Side-chain replacements in an antibody against an archaeal winged helix-turn-helix regulator

The target was a winged helix-turn-helix transcriptional regulator from a Candidatus Diapherotrites archaeon: MKADSSVSYHRCFEVLSNPLRLKIISELRKNPKTVLGLVDSLHEEQSKISHALQVLRECRFVDVERKGKGRIYSISENFGKMRARSGILDAIAFYKQNVCRVCSKEHGA

The starting binder was an antibody Fv: VH: QVQLQQSGTELKKPGASVKISCKATGYTLKGVYIEWIKQRPGHGLEWIGEILPEDNDTNYNENFKGKATFTANTSSNTVYMQLSSLTSEDSAVYYCARRPIGKTIDYWGQGTLVTVSA VL: DIVMTQSQKFMSTSVGDRVSVTCKASQNVERKVAWYQEKPGQSPKTLIYSATLRASGVPDRFTGSASGTDFTLTITNVQSEDLAEYFCQQRYSDTKTFGGGTKLEIK

The predicted pose of the binder on its target:
Amino acid sequence: MKADSSVSYHRCFEVLSNPLRLKIISELRKNPKTVLGLVDSLHEEQSKISHALQVLRECRFVDVERKGKGRIYSISENFGKMRARSGILDAIAFYKQNVCRVCSKEHGA
Amino acid sequence: QVQLQQSGTELKKPGASVKISCKATGYTLKGVYIEWIKQRPGHGLEWIGEILPEDNDTNYNENFKGKATFTANTSSNTVYMQLSSLTSEDSAVYYCARRPIGKTIDYWGQGTLVTVSA
Amino acid sequence: DIVMTQSQKFMSTSVGDRVSVTCKASQNVERKVAWYQEKPGQSPKTLIYSATLRASGVPDRFTGSASGTDFTLTITNVQSEDLAEYFCQQRYSDTKTFGGGTKLEIK
Repeated sequence: MKADSSVSYHRCFEVLSNPLRLKIISELRKNPKTVLGLVDSLHEEQSKISHALQVLRECRFVDVERKGKGRIYSISENFGKMRARSGILDAIAFYKQNVCRVCSKEHGA
Repeated sequence: QVQLQQSGTELKKPGASVKISCKATGYTLKGVYIEWIKQRPGHGLEWIGEILPEDNDTNYNENFKGKATFTANTSSNTVYMQLSSLTSEDSAVYYCARRPIGKTIDYWGQGTLVTVSA
Repeated sequence: DIVMTQSQKFMSTSVGDRVSVTCKASQNVERKVAWYQEKPGQSPKTLIYSATLRASGVPDRFTGSASGTDFTLTITNVQSEDLAEYFCQQRYSDTKTFGGGTKLEIK
């Protein structure tokens, strides 16, 4: 029987195993950007960028805040502070317990 | 070393206005909000609002709309807050604080005391 | 506006003790809560952000926690230099609002 924590690890990896989402994360590590800023940087369709950002936000890899009438995206503070203690599984367990809303909801508190 | 240097103490009469400066040293004001916070003795802290200097994007607490106005001069790395139609309730220490986009407040100014008395 | 309530205005403690400062939000703020320390004669200083994360340079004896709309700043092994007023703040809405503050007195 698989432990519930192993299911949560797969979801974190699944979110990050997408080339476009990794490119978005790489761009946002440089500085915060709007959707149009990401479209300009990555040369991808706006709808693809917006959908990828929604997935990243739901798993709290990115945050969004108001900028004028629009939105600006950044690497979430919890993801940016994530630290590997002894291995990648420990880092993901920390992230699941302390940051990921989707993972926390499925496995309780 | 990042610092926020505010202008000095202001003594004003009711009905006047005051303009407080907040100058960043050690960094440019790109990609950061400057937030303004009011502190009256015994009242604690009250958020006035914020400005993103690079495009003059402002967001005011509703209670301070018409009272406070933010402007920025990015070439001098300085943000200003003007308080209009001063009353005794405007007597307070006013802080500016730096917040990079997507982050938390990382630096606070030293505060500016404004005293309004007849 | 979202109201942040710090029900205890004053607290007294001794060096070495454990003390908890509480703060309640009037609605869900998605753990977007910061804690600030204001020592006598000094500007406020950020202690905790995102409800549980310590700001740079803040000792491990300061911890933040959250349960629903209830937020707590816990100070273990209280030191004399912890004499300060402590404020919570929600940063969820466009208008950021502070709690009323809690003054911690060290005996």

Binder residues are marked HC (heavy chain) or LC (light chain) and numbered sequentially along each chain; unmarked residues belong to the target. All structures and outcomes here came from computation, and none from an assay.

In the starting model, the site centred on a charged target strand. HC Arg99 formed a salt bridge with Glu65, HC Asp57 with Arg66, and both HC Glu54 and HC Asp55 with Lys67. HC Ile101 rested against Pro32, Glu65 and Ile72. LC Tyr49 and LC Leu53 met a helix at Glu77, while LC Glu30 paired with the target's Arg101.

The replacement HC p.Lys103Arg, in CDR-H3, left predicted affinity about the same. The lysine had only grazed Glu77, whereas arginine lay against it and hydrogen-bonded to the backbone of Ile75. Elsewhere, LC Glu30 lost its salt bridge with Arg101. The new contacts brought no net benefit, and the starting design stayed.

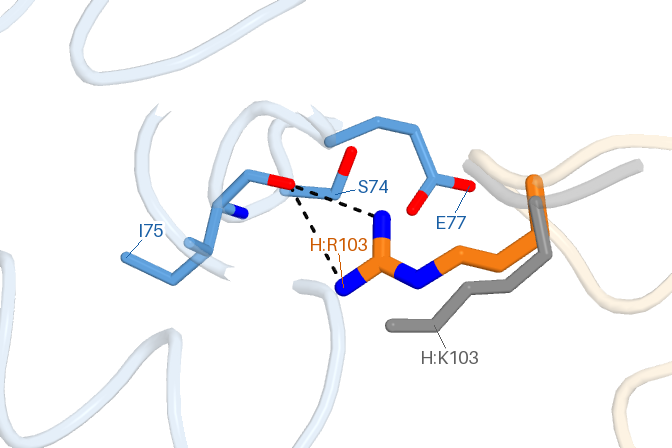
HC p.Lys103Arg is shown with the old side chain in gray, the new one in orange, and target Ser74, Ile75 and Glu77 in blue. Here and below, any dashes link polar atoms that lie close in one sampled model; the text follows the consensus of the predictions, so the two can differ.

A variant combining HC p.Ile34Met and HC p.Thr104His came out ahead in the prediction. Neither residue at HC position 34, in CDR-H1, made steady target contact. In CDR-H3, threonine had scarcely reached Glu77, but histidine pressed against it and formed a hydrogen bond, although the LC Glu30 bridge to Arg101 again disappeared. Histidine's longer reach toward the carboxylate was a plausible cause, but neither replacement was tried alone. Both were carried forward.

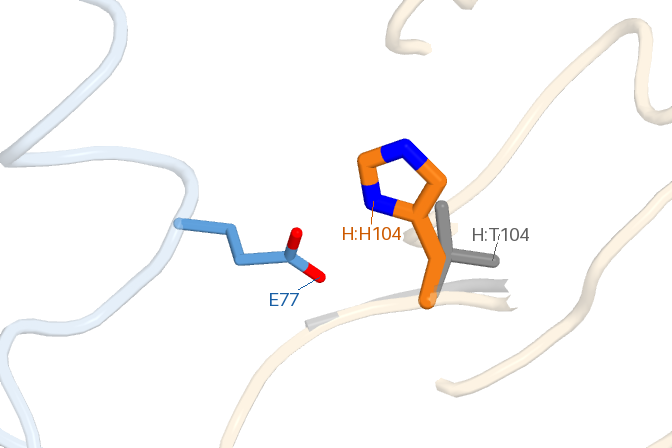
HC p.Thr104His is shown beside target Glu77.

With HC p.Asp55Leu, in CDR-H2, predicted affinity fell sharply from that of the best design so far. Leucine still touched Lys67 but could not reproduce the aspartate's salt bridge, and a new hydrogen bond from LC Ser50 to Glu77 did not compensate. The negative charge seemed to matter here, and aspartate was kept.

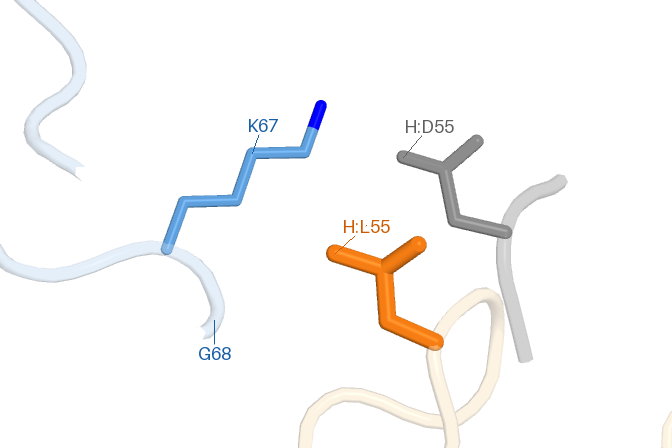
HC p.Asp55Leu is shown with target Lys67 and Gly68.

LC p.Tyr92Leu, in CDR-L3, was computed to be roughly neutral. Neither the aromatic ring nor the smaller aliphatic side chain engaged the target steadily, which probably explained the indifference. The replacement was not adopted.

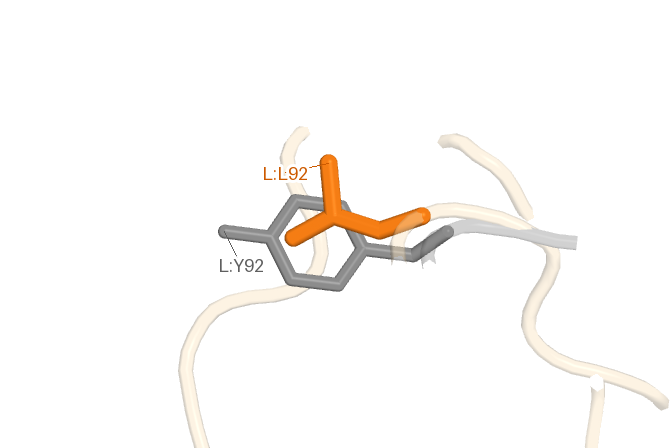
LC p.Tyr92Leu is shown with no target residue near enough to draw.

Together, HC p.Glu54Ser and HC p.Gly102Ile were predicted to weaken binding greatly. In the best design so far, HC Glu54 only brushed Lys67, while the backbone of HC Gly102 hydrogen-bonded to Glu65. The variant could not be placed reliably on the target, so its contacts were unknown. A branched side chain may have crowded the glycine's position or restricted the loop, but losing the acid could also have contributed. Both were discarded.

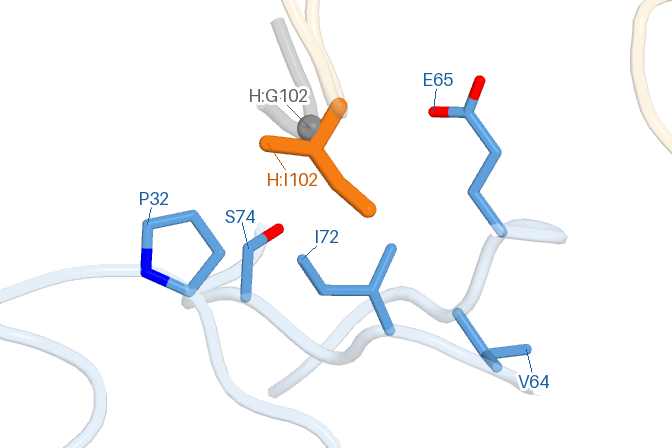
HC p.Gly102Ile is shown among target Pro32, Val64, Glu65, Ile72 and Ser74.

HC p.Ile101Phe, in CDR-H3, came out far behind in the prediction. Isoleucine had sat on the nonpolar patch formed by Pro32 and Ile72, and with phenylalanine no trustworthy arrangement of the complex emerged. Since both are hydrophobic, the larger, rigid ring was probably a poor fit in shape. Isoleucine remained.

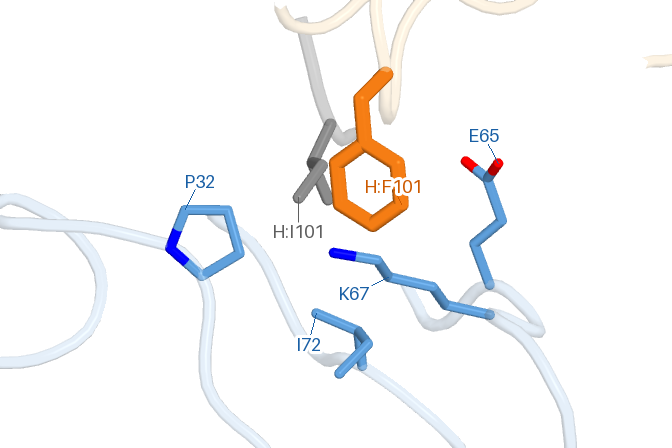
HC p.Ile101Phe is shown with target Pro32, Glu65, Lys67 and Ile72.

Predicted affinity hardly moved with the framework replacement LC p.Tyr49Ser. Tyrosine had leaned against Glu77; serine hydrogen-bonded to it instead, as did the neighbouring LC Ser50. Polar contacts may have made up for the lost ring surface, but the exchange was not carried forward.

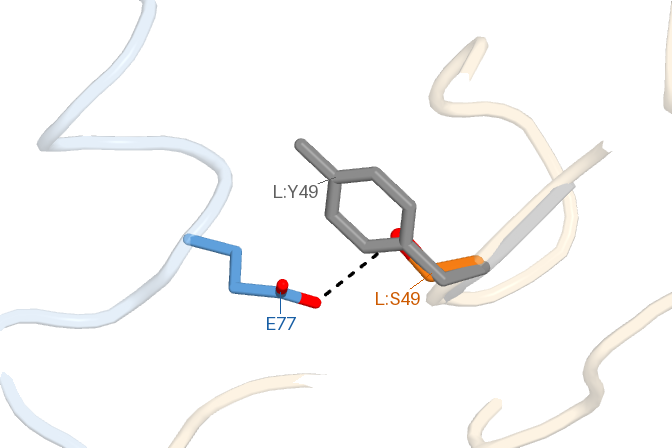
LC p.Tyr49Ser is shown near target Glu77, with the old binder laid onto the new pose.

HC p.Arg99Tyr was computed to be strongly unfavorable. Arginine had supplied the CDR-H3 salt bridge to Glu65, which a neutral tyrosine cannot form. The variant's placement was too uncertain to read contacts from, but loss of that charge pair was a likely explanation. Arginine was retained.

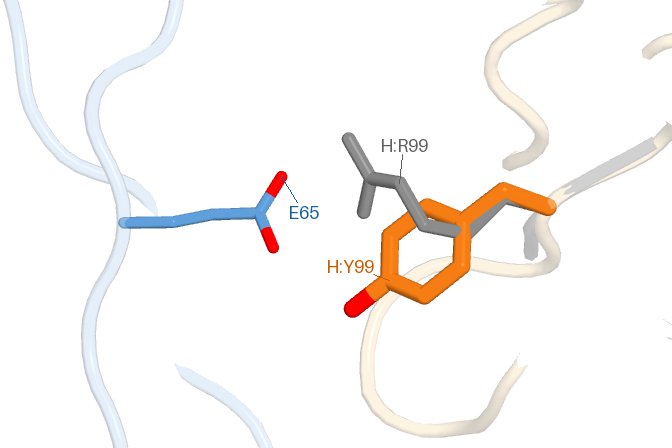
HC p.Arg99Tyr is shown near target Glu65, with the variant laid onto the earlier design's pose.

HC p.His104Tyr lowered predicted affinity steeply and was dropped. Histidine had both touched Glu77 and hydrogen-bonded to it, whereas the tyrosine variant gave no dependable binding geometry. Tyrosine also offers a ring and a hydrogen-bond donor, so the result suggested that ring size and donor position mattered.

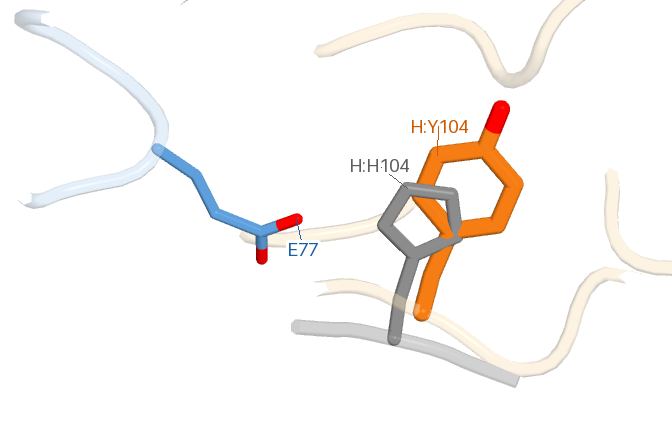
HC p.His104Tyr is shown near target Glu77, with the variant laid onto the earlier design's pose.

HC p.Lys103Arg, now tried beside HC His104, again came out about level in the prediction. As before, arginine turned a marginal contact with Glu77 into a fuller one and bonded to the Ile75 backbone. LC Ser50 also gained a hydrogen bond to Glu77. Additional contacts did not necessarily make a better design, and lysine stayed.

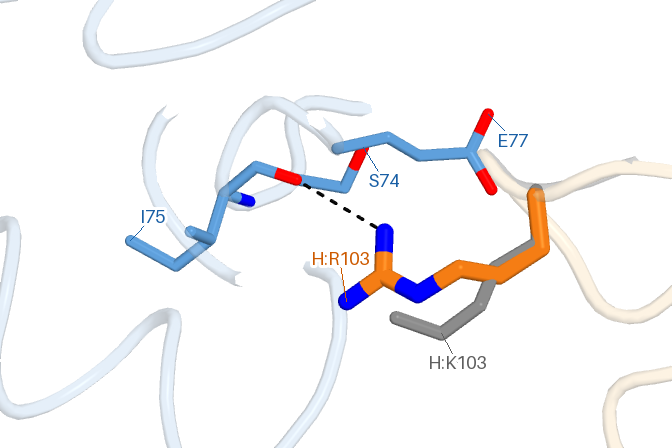
HC p.Lys103Arg is shown with target Ser74, Ile75 and Glu77, with the old binder laid onto the new pose.

With HC p.Pro100Glu, predicted affinity rose. Neither residue made steady contact with the target, so direct contacts did not explain the gain. Proline restricts the backbone, and removing it may have let neighbouring CDR-H3 residues settle more favorably. This variant became the best design so far.

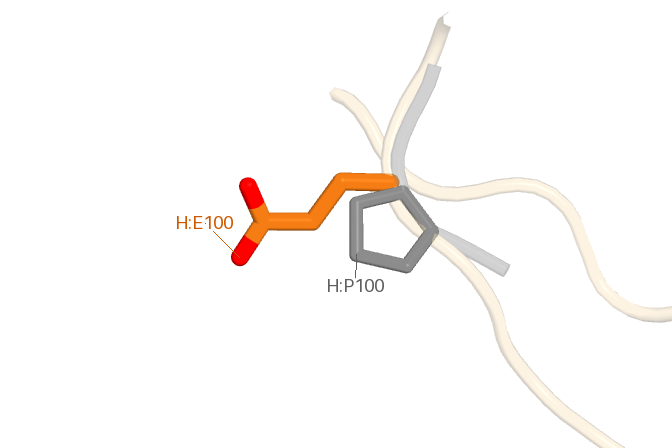
HC p.Pro100Glu is shown with the old binder laid onto the new pose and no target residue near enough to draw.

On that background, HC p.His104Gln was predicted to weaken binding. Histidine by then lay against Glu77 and hydrogen-bonded to it through both backbone and side chain. Glutamine made only glancing contact, and HC Lys103 lost its own contact with Glu77. Since threonine and tyrosine also appeared in poorer designs, polarity alone seemed insufficient, and the compact imidazole ring apparently fitted best. Histidine was kept.

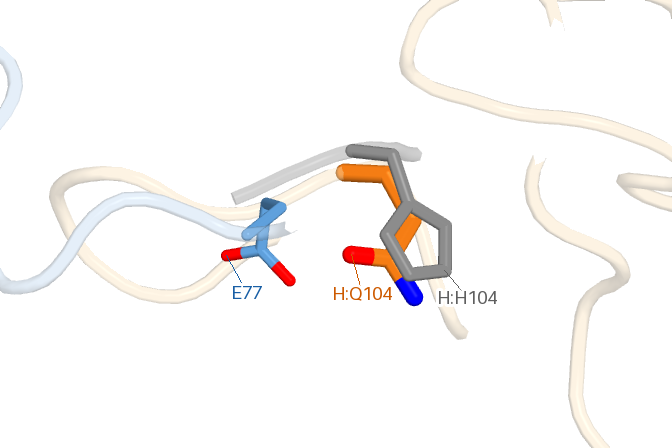
HC p.His104Gln is shown beside target Glu77.

LC p.Ser50Ala, in CDR-L2, made no appreciable difference to predicted binding. Serine had skimmed Glu77 and Asn78, and alanine skimmed only Asn78. The hydroxyl therefore seemed to contribute little in this design, though removing it offered no advantage and serine stayed.

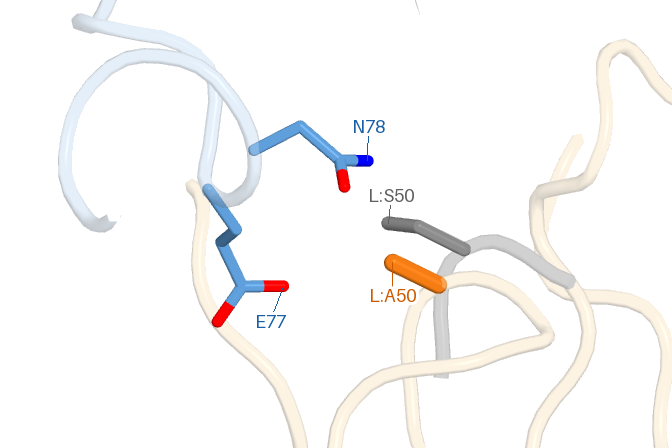
LC p.Ser50Ala is shown with target Glu77 and Asn78.

The pair LC p.Arg31Glu and LC p.Tyr49Arg came out behind in the prediction. In CDR-L1, LC Arg31 had stood near the similarly charged Arg60, and the glutamate only just reached the target's Val102. LC Arg49 kept the tyrosine's contact with Glu77 and added a salt bridge, but brought positive charge close to Lys81, while HC His104 no longer rested against Glu77. Those costs may have outweighed the new bridge, although the two replacements were not separated. Neither was kept.

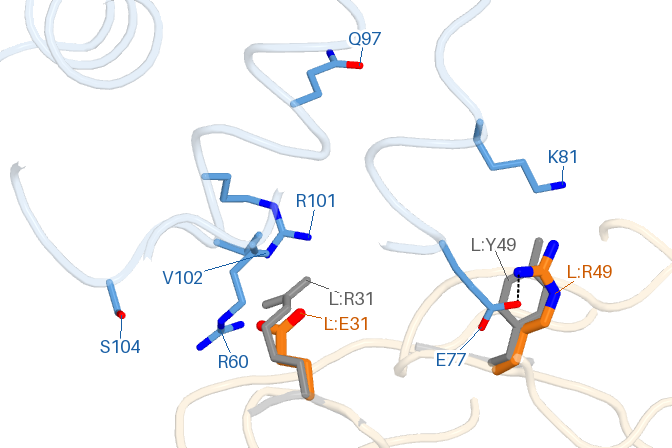
LC p.Tyr49Arg and LC p.Arg31Glu are shown with target residues including Arg60, Glu77, Lys81 and Val102.

LC p.Arg31Asp was computed to be favorable. It removed the positive charge near Arg60 and formed a hydrogen bond to Asn78. LC Glu30 also came against Arg60, though close to the like charge of Asp63. Relief of repulsion and the new bond probably helped. Glutamate had removed the same positive charge, but it had lacked the Asn78 bond and been accompanied by a second replacement. The aspartate joined the best design so far.

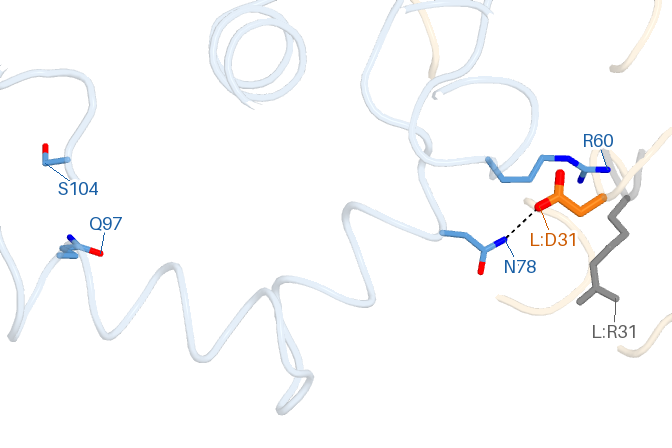
LC p.Arg31Asp is shown with target Arg60, Asn78, Gln97 and Ser104.

Predicted affinity was next compared for HC p.Ile101Lys, and it fell. Lysine preserved the isoleucine's contact with Pro32 but lost that with Ile72, and it placed a positive charge near Lys67. HC Leu52 also lost touch with Lys67, while LC Lys32 gained contact with Asp63. Poorer cover of the nonpolar patch and charge repulsion were both plausible causes, and isoleucine stayed.

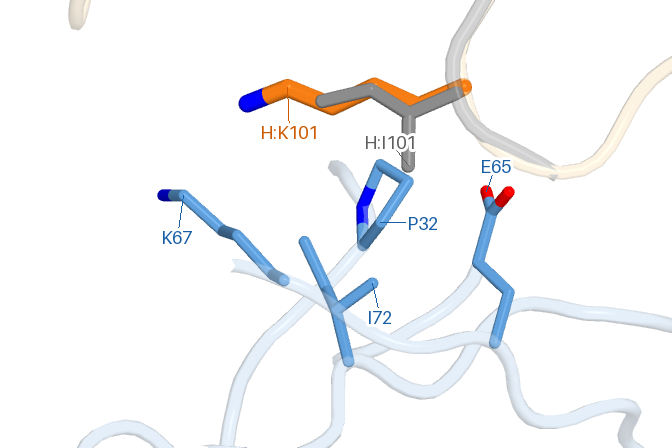
HC p.Ile101Lys is shown with target Pro32, Glu65, Lys67 and Ile72.

HC p.Gly102Met was predicted to weaken binding severely. Methionine kept the backbone hydrogen bond to Glu65 and spread across Pro32, Asp63, Val64, Glu65, Ile72 and Ser74. However, HC Ile101 lost Pro32, HC His104 lost its backbone bond to Glu77, and LC Lys32 approached the like charge of Arg57. HC Lys103 traded close packing with Glu77 for a salt bridge, and LC Ser50 gained a backbone bond to Asn78. The added bulk apparently displaced its neighbours, a reading also consistent with the earlier variant carrying isoleucine here. Glycine was retained.

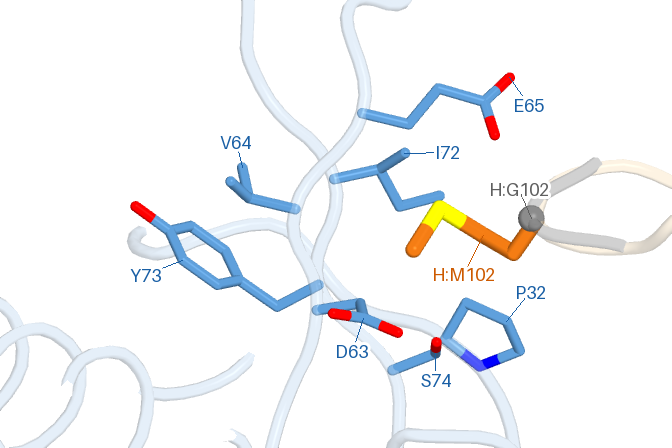
HC p.Gly102Met is shown with target residues including Pro32, Asp63, Glu65, Ile72 and Ser74, with the old binder laid onto the new pose.

The best design overall carried HC p.Ile34Met, HC p.Pro100Glu, HC p.Thr104His and LC p.Arg31Asp: VH: QVQLQQSGTELKKPGASVKISCKATGYTLKGVYMEWIKQRPGHGLEWIGEILPEDNDTNYNENFKGKATFTANTSSNTVYMQLSSLTSEDSAVYYCARREIGKHIDYWGQGTLVTVSA VL: DIVMTQSQKFMSTSVGDRVSVTCKASQNVEDKVAWYQEKPGQSPKTLIYSATLRASGVPDRFTGSASGTDFTLTITNVQSEDLAEYFCQQRYSDTKTFGGGTKLEIK

It came out far ahead of the starting design in the prediction, and its interface was modelled with moderate confidence.

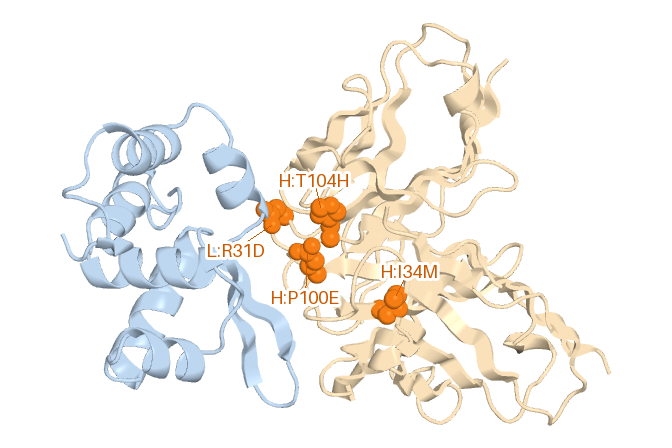
The whole final complex is shown with the target in pale blue, the binder in pale orange, and side chains that differ from the start as orange spheres.

For this target, the predictions favored opposite charges along the strand: HC Arg99 for Glu65, HC Asp57 for Arg66 and HC Asp55 for Lys67. The final model also paired LC Glu30 with Arg57, LC Lys32 with Asp63 and LC Asp94 with Arg71, although these binder residues, like HC Asp57, were never varied. In CDR-H3, the preferred pattern was glutamate over proline at HC position 100, a branched aliphatic side chain at 101 for Pro32 and Ile72, glycine at 102, and histidine at 104 for Glu77. At LC position 31, a short acid able to reach Asn78 was favored. HC position 103 accepted either lysine or arginine, and LC positions 49, 50 and 92 tolerated the smaller residues tried.

The predictions argued against neutralizing HC Asp55 or HC Arg99, enlarging the residues at HC positions 101, 102 and 104 beyond those preferred, and placing positive charge near Arg60, Lys67 or, less certainly, Lys81. Above all, they favored preserving the fit of CDR-H3 over adding contacts that disturbed it.